# Design review: a minibinder against a Halieaceae antirestriction protein

The target was an antirestriction protein from Halieaceae.

Target sequence: MSVQQKVVFYAARPTRFGAILEDAPISRRLVREDQRLGFFPKYAGKYFLQLEAMIFQTMDRLCPDYNGGMWDMWELSNGGCYLSPDLPDNQVRMVCEGNCFEGTLSTDAAGIVISLVAINHLAWSVPEPEHFNTLFYALREWALEHAECQDILRAID

Starting binder: QPPLSPEERRKLMKAIAAAIEARYAEADEDGESEEAVEEAVRSMRFVQDGGTLTIEDDAGVFRLEVQ

This is the structural model for those sequences.
């Protein structure tokens, strides 16, 4: 099993001379073992079981070779969140039929895709979707700086 | 800390659901807006220690023991 390291991405920032504004860097942290039960309630409130179910349903649907396993839970400094599967090869085959995508992603990139898809599905399933739209775009900002950004965006298109 | 059994995990998840439901019931009695209670619930922190769940929110810290 590999260990994910904290990754910090930088968006363009304003210089101290004020010529161009840059976003603050987004960082992530791994959720501690004793806080894992609180992860879904924190991000989904009363819909926490539905978000959990949607994430794992989405993993099963998009990743034909997936047979269960442990997941890392990630919190983003901009308020976003996602899960990544902890798999031996740190990669997974993903098939997104609706988007005509098939490819192999790192487990981190696959987790981002799965979480974006799941959050979007939940947003369409609730009467007041604004919170989940905010989560979606917070995670999308992280995805835009990812080394596998092109594959992530293709998978969720 | 000893690992949770699947049964212990399920009991703690049910305790979390019950705490959230109780918070909504309190909001209904007190006339809080739905937006305010939703923000309060998302601000709750649930910390697991064996079969014990600690709930932290703006009002205080509570401990629930699950049998």
């Amino acid at each position: 099993m590999s260990v994910q390291q904290k990754v910090v991405f930088y968006a363009a920032r304003p210089t101290r001379f004020g010529a161009i504004l840059e976003d603050a860097p987004i960082s992530r942290r791994l959720v501690r073992e004793d806080q894992r039960l609180g992860f879904f309630p924190k991000y989904a409130g009363k819909y926490f079981l539905q978000l959990e179910a949607m994430i794992f349903q989405t993993m099963d649907r998009l990743c034909p070779d997936y047979n269960g396993g442990m997941w890392d839970m990630w919190e983003l400094s901009n308020g976003g969140c996602y899960l990544s599967p902890d798999l031996p090869d740190n990669q997974v085959r993903m098939v997104c039929e609706g988007n005509c995508f098939e490819g192999t992603l790192s487990t981190d990139a696959a987790g981002i895709v799965i979480s974006l898809v799941a959050i979007n599905h939940l947003a369409w399933s609730v009467p007041e979707p604004e919170h989940f739209n905010t989560l979606f775009y917070a995670l999308r900002e992280w995805a835009l700086e990812h080394a596998e950004c092109q594959d992530i965006l293709r998978a969720i298109d | 800390q000893p690992p949770l059994s699947p049964e212990e995990r399920r009991k703690l998840m049910k305790a979390i659901a019950a705490a959230i439901e109780a918070r909504y019931a309190e909001a209904d009695e007190d006339g809080e807006s739905e937006e305010a209670v939703e923000e309060a619930v998302r601000s709750m922190r649930f910390v697991q220690d064996g079969g014990t769940l600690t709930i932290e929110d703006d009002a205080g810290v509570f401990r629930l023991e699950v049998q």

All structures and effects were computed rather than measured, each effect resting on how a predictive model rated the interface.

## Y24F+R42K

The starting binder was the first baseline. Its Tyr24, in helix 1, lay against target Lys46, and its Arg42, in helix 2, against target His131. Conservative edits at both were expected to reduce affinity sharply. The variant could not be placed reliably, so neither the lost hydroxyl nor the lost guanidinium group could be singled out.

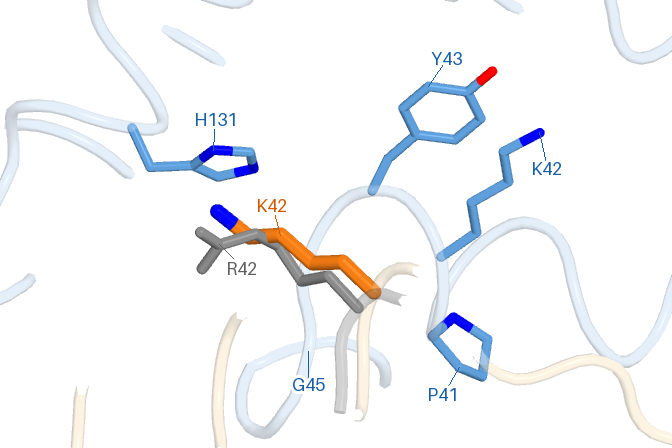
R42K overlaid on the baseline pose near target Pro41 and His131, with the old side chain gray, the new one orange and target residues blue. In every panel, a dashed line is a polar contact in that particular model; the text counts only contacts that most of the models share.

## L4Y+R42H

This variant put rings at binder Leu4, a loop residue touching target Leu37, and at binder Arg42, beside target His131. The pair was computed to be highly unfavorable. No dependable binding geometry emerged to explain why.

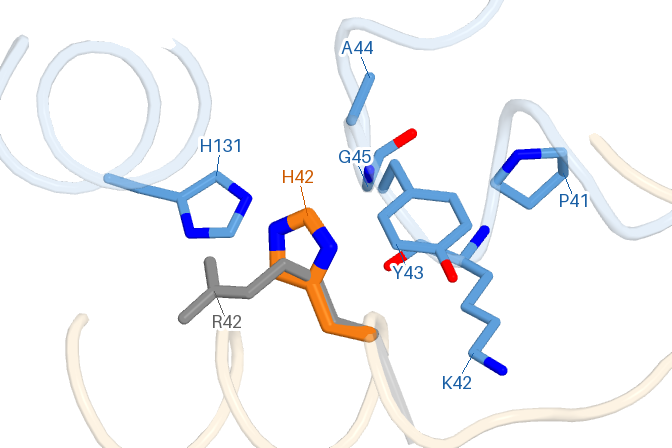
R42H overlaid on the baseline pose, with target Pro41 through Gly45 and His131.

## M13F+I16V

In binder helix 1, Met13 and Ile16 both contacted target Leu37 and Phe48, and Ile16 also reached target Pro41. Enlarging the first while shortening the second was expected to reduce affinity greatly. The pose was uncertain, but both replacements were nonpolar, suggesting that shape mattered on this patch as well as hydrophobicity.

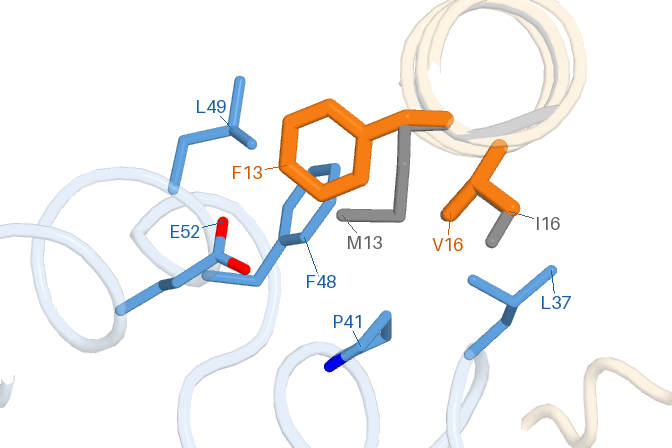
M13F+I16V overlaid on the baseline pose near target Leu37, Pro41 and Phe48.

## Q48M

Binder Gln48, in strand 1, touched target Leu37 and shared a main-chain hydrogen bond with target Asp34. Methionine here was computed to be unfavorable, though less severely than the preceding edits. Its placement was unreliable, and since methionine can form the same backbone bond, the contacts did not explain the loss.

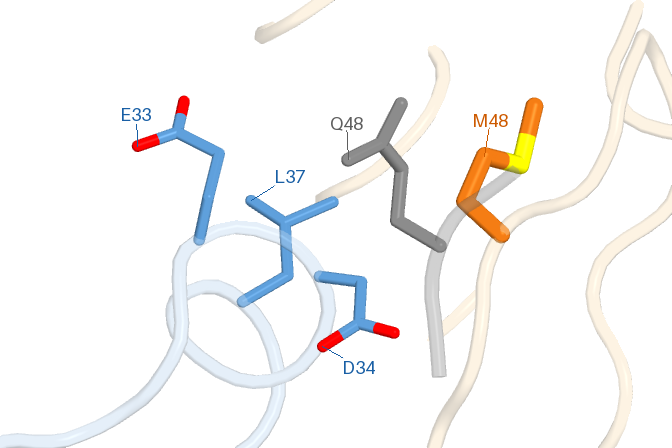
Q48M overlaid on the baseline pose beside target Glu33, Asp34 and Leu37.

## V41D

Binder Val41, in helix 2, rested on target Gly45. Aspartate in its place was expected to reduce affinity substantially, and no credible pose resulted. Glycine leaves the backbone open to close packing, and a carboxylate pressed there would probably shed water without gaining a partner.

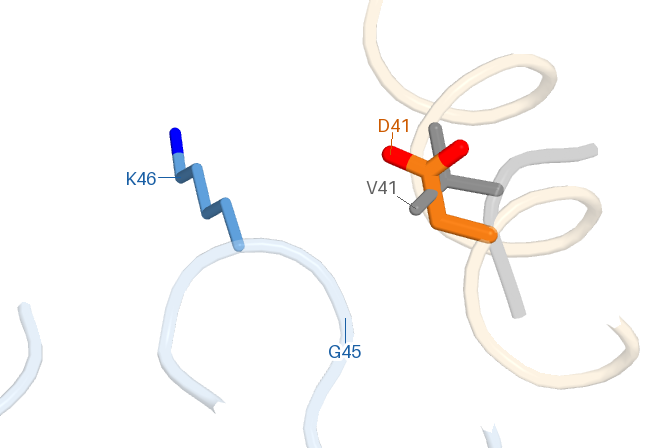
V41D overlaid on the baseline pose beside target Gly45 and Lys46.

## I16M+F46S

Binder Ile16 sat among target Leu37, Pro41 and Phe48, while binder Phe46, in strand 1, covered target Gly38 and Pro41. Changing them to methionine and serine was computed to be very unfavorable. The complex was poorly defined; either edit could have loosened the nonpolar packing around the proline.

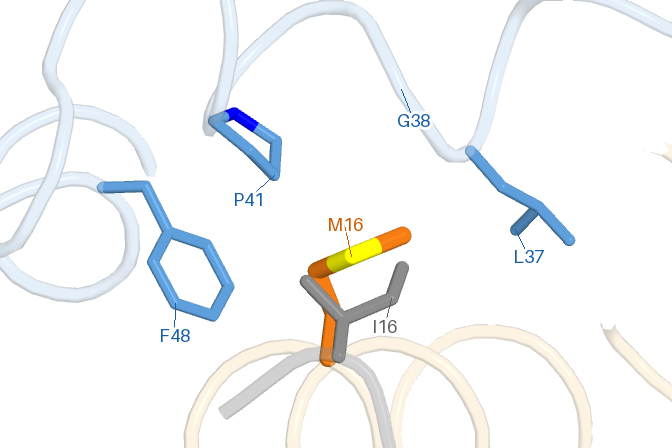
I16M with target Leu37, Gly38, Pro41 and Phe48.

## R42T

Threonine alone replaced binder Arg42, the neighbor of target His131. A large reduction in affinity was expected, and the binder's position became uncertain. A short, beta-branched side chain may have lacked the reach for that histidine, and it also suits a helix less well.

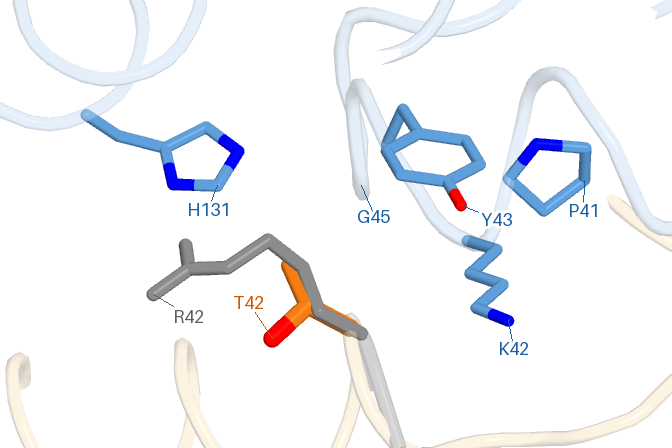
R42T with target Pro41, Lys42, Tyr43, Gly45 and His131.

## Y24F+R63S

Binder Tyr24, against target Lys46, lost its hydroxyl, while binder Arg63, a strand 3 residue with no persistent target contact, became serine. The combination was computed to be strongly unfavorable and gave no trustworthy pose. Both variants containing Y24F had fared poorly, hinting at a role for the hydroxyl, but neither isolated it.

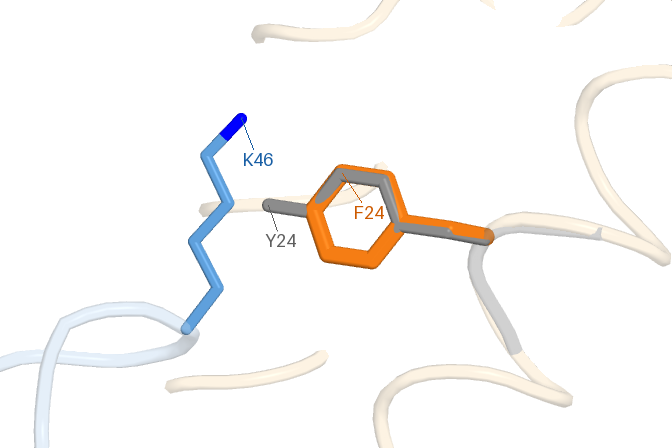
Y24F overlaid on the baseline pose beside target Lys46.

## R42Y

Tyrosine took the place of binder Arg42 against target His131. This edit was expected to enhance affinity and entered the baseline. The pose shifted, and the ring kept the histidine contact while adding target Ala44 and Gly45. Its flat face probably suited a surface where small residues left the backbone accessible.

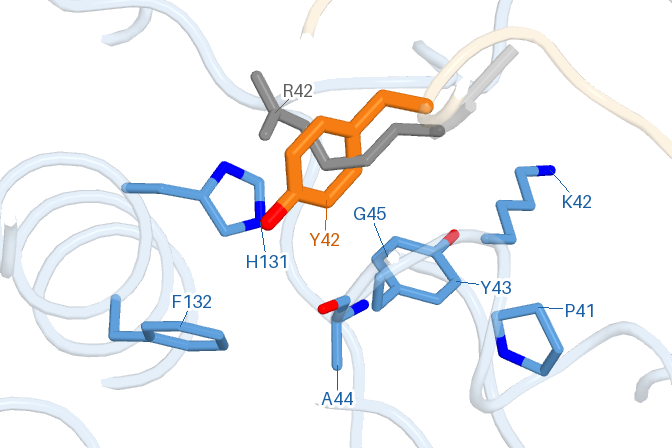
R42Y with target Pro41 through Gly45, His131 and Phe132.

## L12I+E38R

Binder Leu12, in helix 1, touched target Leu37, and binder Glu38, in helix 2, lay near the similarly charged target Glu128. Isoleucine and arginine at these sites were computed to be very unfavorable, leaving the pose unresolved. Any relief of charge repulsion was apparently outweighed, though the cost could have come from either edit.

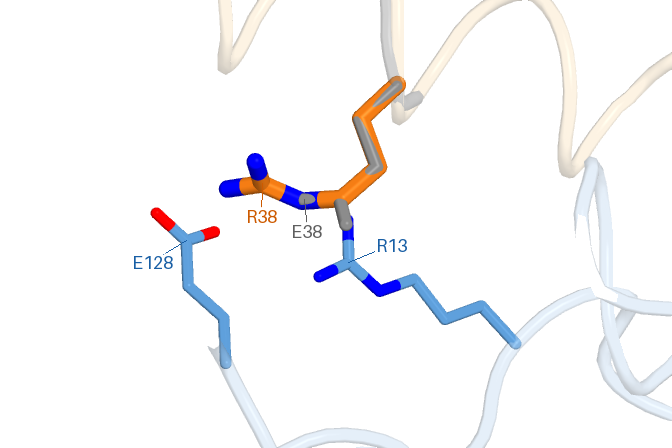
E38R overlaid on the baseline pose with target Arg13 and Glu128.

## M13Q

Binder Met13, against target Leu37 and Phe48, became glutamine, which is polar but similar in length. The edit was computed to be favorable and joined R42Y in the baseline. Gln13 contacted target Phe48 and Leu49 and formed a hydrogen bond to target Glu52. It likely suited the border of the nonpolar patch, packing with its methylene groups while its amide met the carboxylate.

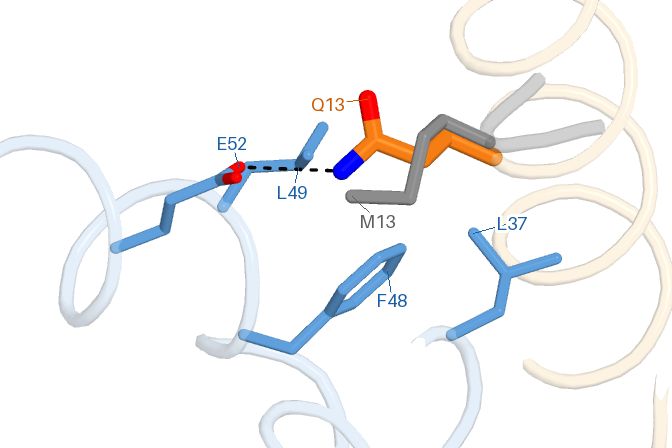
M13Q with target Leu37, Phe48, Leu49 and Glu52.

## I16F

Phenylalanine replaced binder Ile16 amid target Leu37, Pro41 and Phe48. Affinity was expected to fall steeply. No reliable arrangement was found, plausibly because the ring was too bulky for a space that isoleucine already filled.

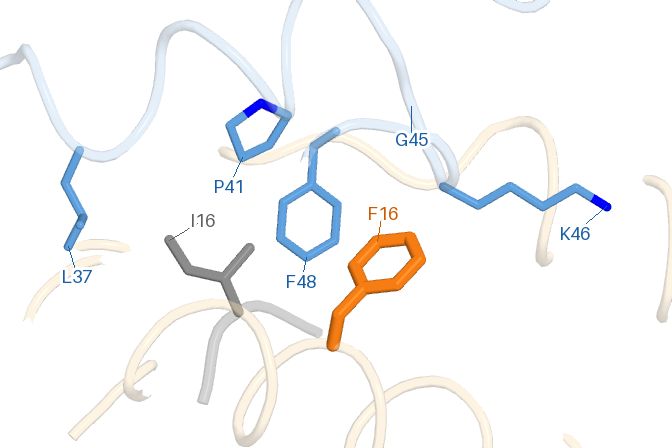
I16F with target Leu37, Pro41, Gly45, Lys46 and Phe48.

## L4N+Y42W

Binder Leu4 by now only grazed target Leu37, whereas binder Tyr42 contacted target Tyr43, Ala44, Gly45 and His131. Substituting asparagine and tryptophan was computed to be highly unfavorable. The binder adopted a different pose, in which Asn4 had no lasting contact and Trp42 made a backbone hydrogen bond with target Lys42. The larger ring may not have fitted the tyrosine site, although its effect was not isolated.

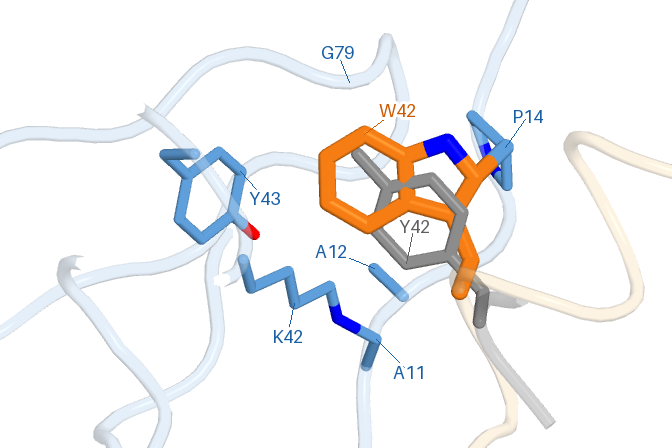
Y42W with the baseline binder overlaid on the new pose, near target Pro14, Lys42 and Tyr43.

## R9Y

Binder Arg9, in helix 1, formed a salt bridge with target Glu52. Tyrosine was expected to leave affinity about unchanged, and the baseline kept arginine. Tyr9 leaned on target Leu37 and Glu52 and hydrogen-bonded to the latter, which may have compensated for the lost ion pair.

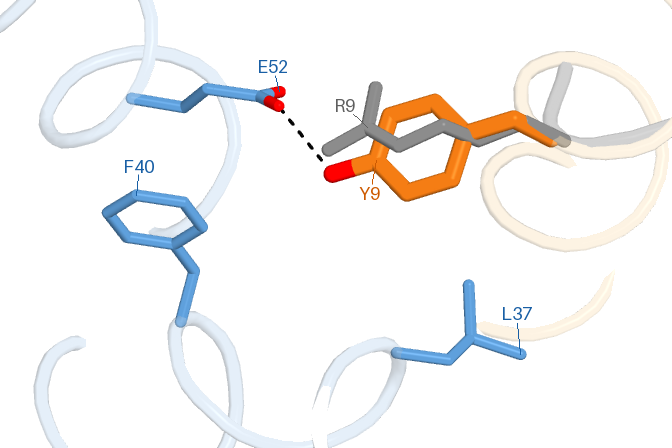
R9Y with target Leu37, Phe40 and Glu52.

## Y42K+A59G

Lysine replaced binder Tyr42, which spanned target Tyr43 through Gly45 and His131, and glycine replaced binder Ala59, a loop residue without a consistent target contact. Together they were expected to reduce affinity greatly. With no clear pose, lost ring packing and added loop flexibility were both possible causes.

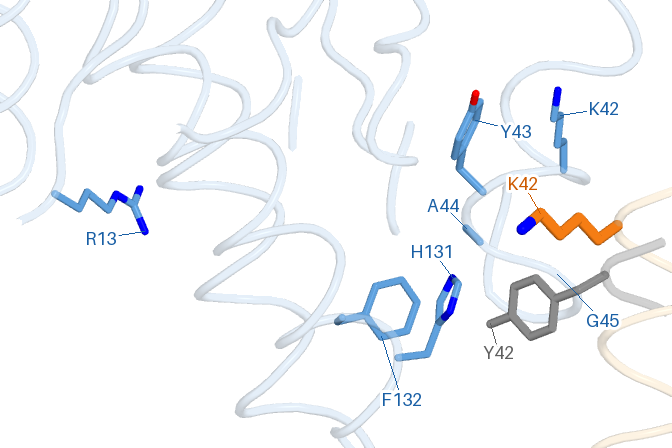
Y42K with target Tyr43, Ala44, Gly45 and His131.

## I20D+E38Y

Binder Ile20, in helix 1, lay across target Lys46 and Phe48, while binder Glu38 had no regular partner in this baseline. Their change to aspartate and tyrosine was computed to be strongly unfavorable, and the binding mode was uncertain. A charge against the target's phenyl ring was a plausible cause, but E38Y could also have contributed.

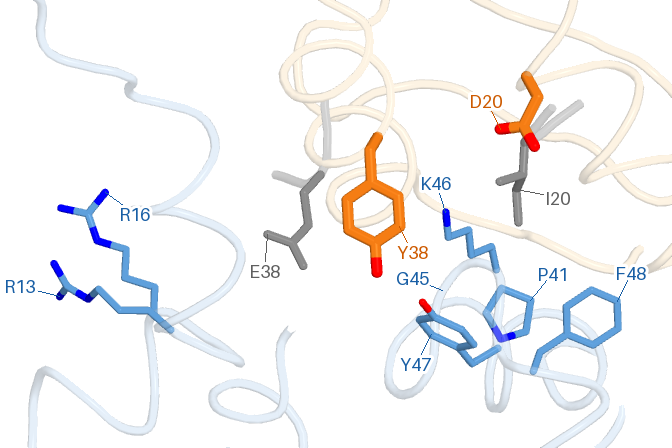
I20D+E38Y with target Arg13, Arg16, Lys46 and Phe48.

## Y42K

Here lysine alone replaced binder Tyr42 over target Tyr43 through Gly45 and His131. A large loss of affinity was expected, and no convincing pose appeared. Y42K was therefore damaging even without A59G, probably because a thin, flexible chain could not reproduce the ring's broad contact.

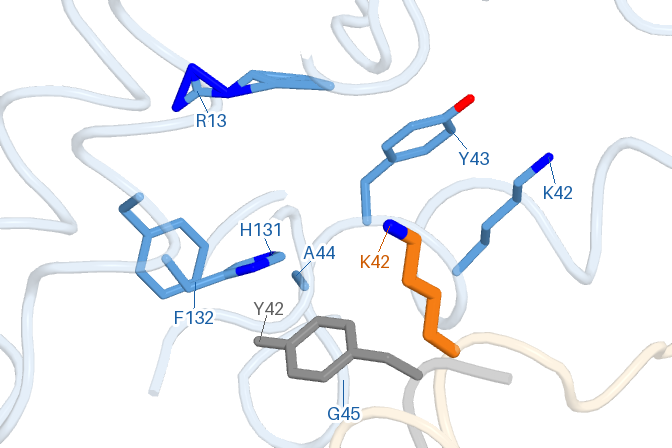
Y42K with target Lys42 through Gly45, His131 and Phe132.

## F46E

Binder Phe46 rested on target Pro41 in this baseline. Glutamate there was computed to be very unfavorable. In the different pose that resulted, Glu46 touched target Asp34 and Leu37 and made a main-chain hydrogen bond with the aspartate. These contacts apparently could not replace an aromatic face against the proline.

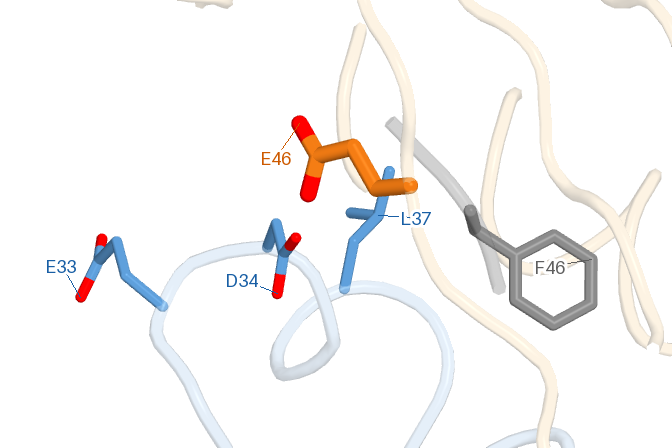
F46E with the baseline binder overlaid on the new pose, near target Glu33, Asp34 and Leu37.

## V47Y+F62E

Binder Val47, in strand 1, touched target Asp34, and binder Phe62, in strand 3, had no sustained target contact. Tyrosine and glutamate at these positions were expected to enhance affinity, and both entered the baseline. Tyr47 lay against target Gln35, while Glu62 still had no steady partner. The ring may have fitted this polar helix surface better, but an indirect contribution from F62E could not be excluded.

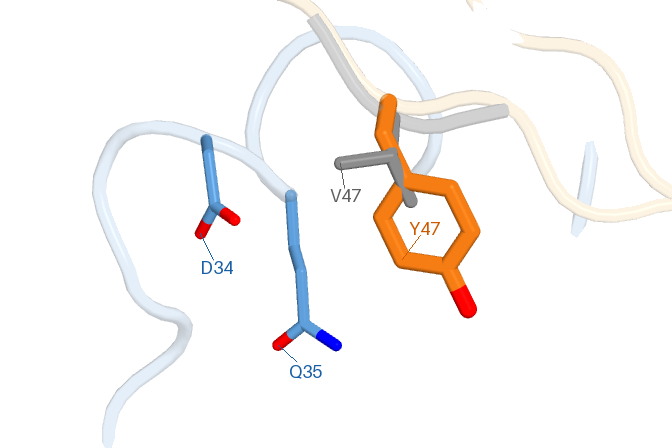
V47Y with target Asp34 and Gln35.

## M13Q+R42Y+V47Y+F62E

The best design overall carried these four edits, which together were expected to enhance affinity greatly over the starting binder. Its interface was predicted with confidence.

Final binder: QPPLSPEERRKLQKAIAAAIEARYAEADEDGESEEAVEEAVYSMRFYQDGGTLTIEDDAGVERLEVQ

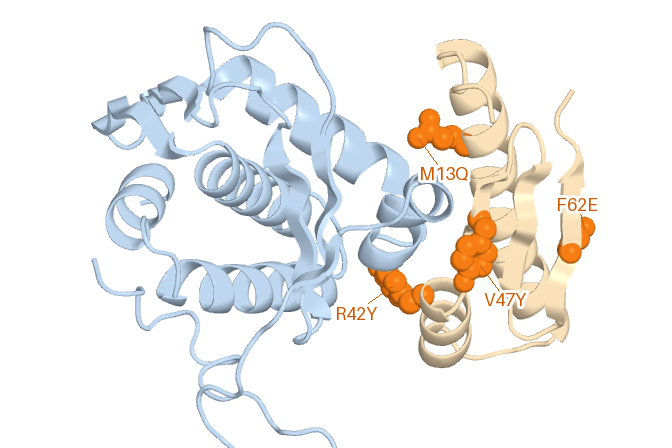
The final complex, with the target pale blue, the binder pale orange and side chains that differ from the start as orange spheres.

## What the predictions favored

The predictions favored nonpolar cover for target Leu37, Pro41 and Phe48, supplied by binder Leu12, Ile16, Ala17, Ile20 and Phe46. Beside that patch, target Glu52 suited hydrogen-bond donors: glutamine at binder position 13, and arginine or tyrosine at position 9.

Around target Gly45, the preferred binder residues were a compact, nonpolar Val41 and an aromatic Tyr42, with binder Tyr24 against target Lys46. Along binder strand 1, Gln48 kept its backbone bond to target Asp34, and Tyr47 met target Gln35, though that tyrosine was assessed only together with F62E. Like charges remained close between binder Glu34 and target Glu128, and between binder Arg45 and target Lys42; neither binder position was edited.

Single edits argued against acidic residues at binder positions 41 and 46, phenylalanine at 16, threonine or lysine at 42, and methionine at 48. Paired edits gave less certain warnings against aspartate at 20, histidine or tryptophan at 42, removal of the Tyr24 hydroxyl, and even modest reshaping of Leu12 or Ile16.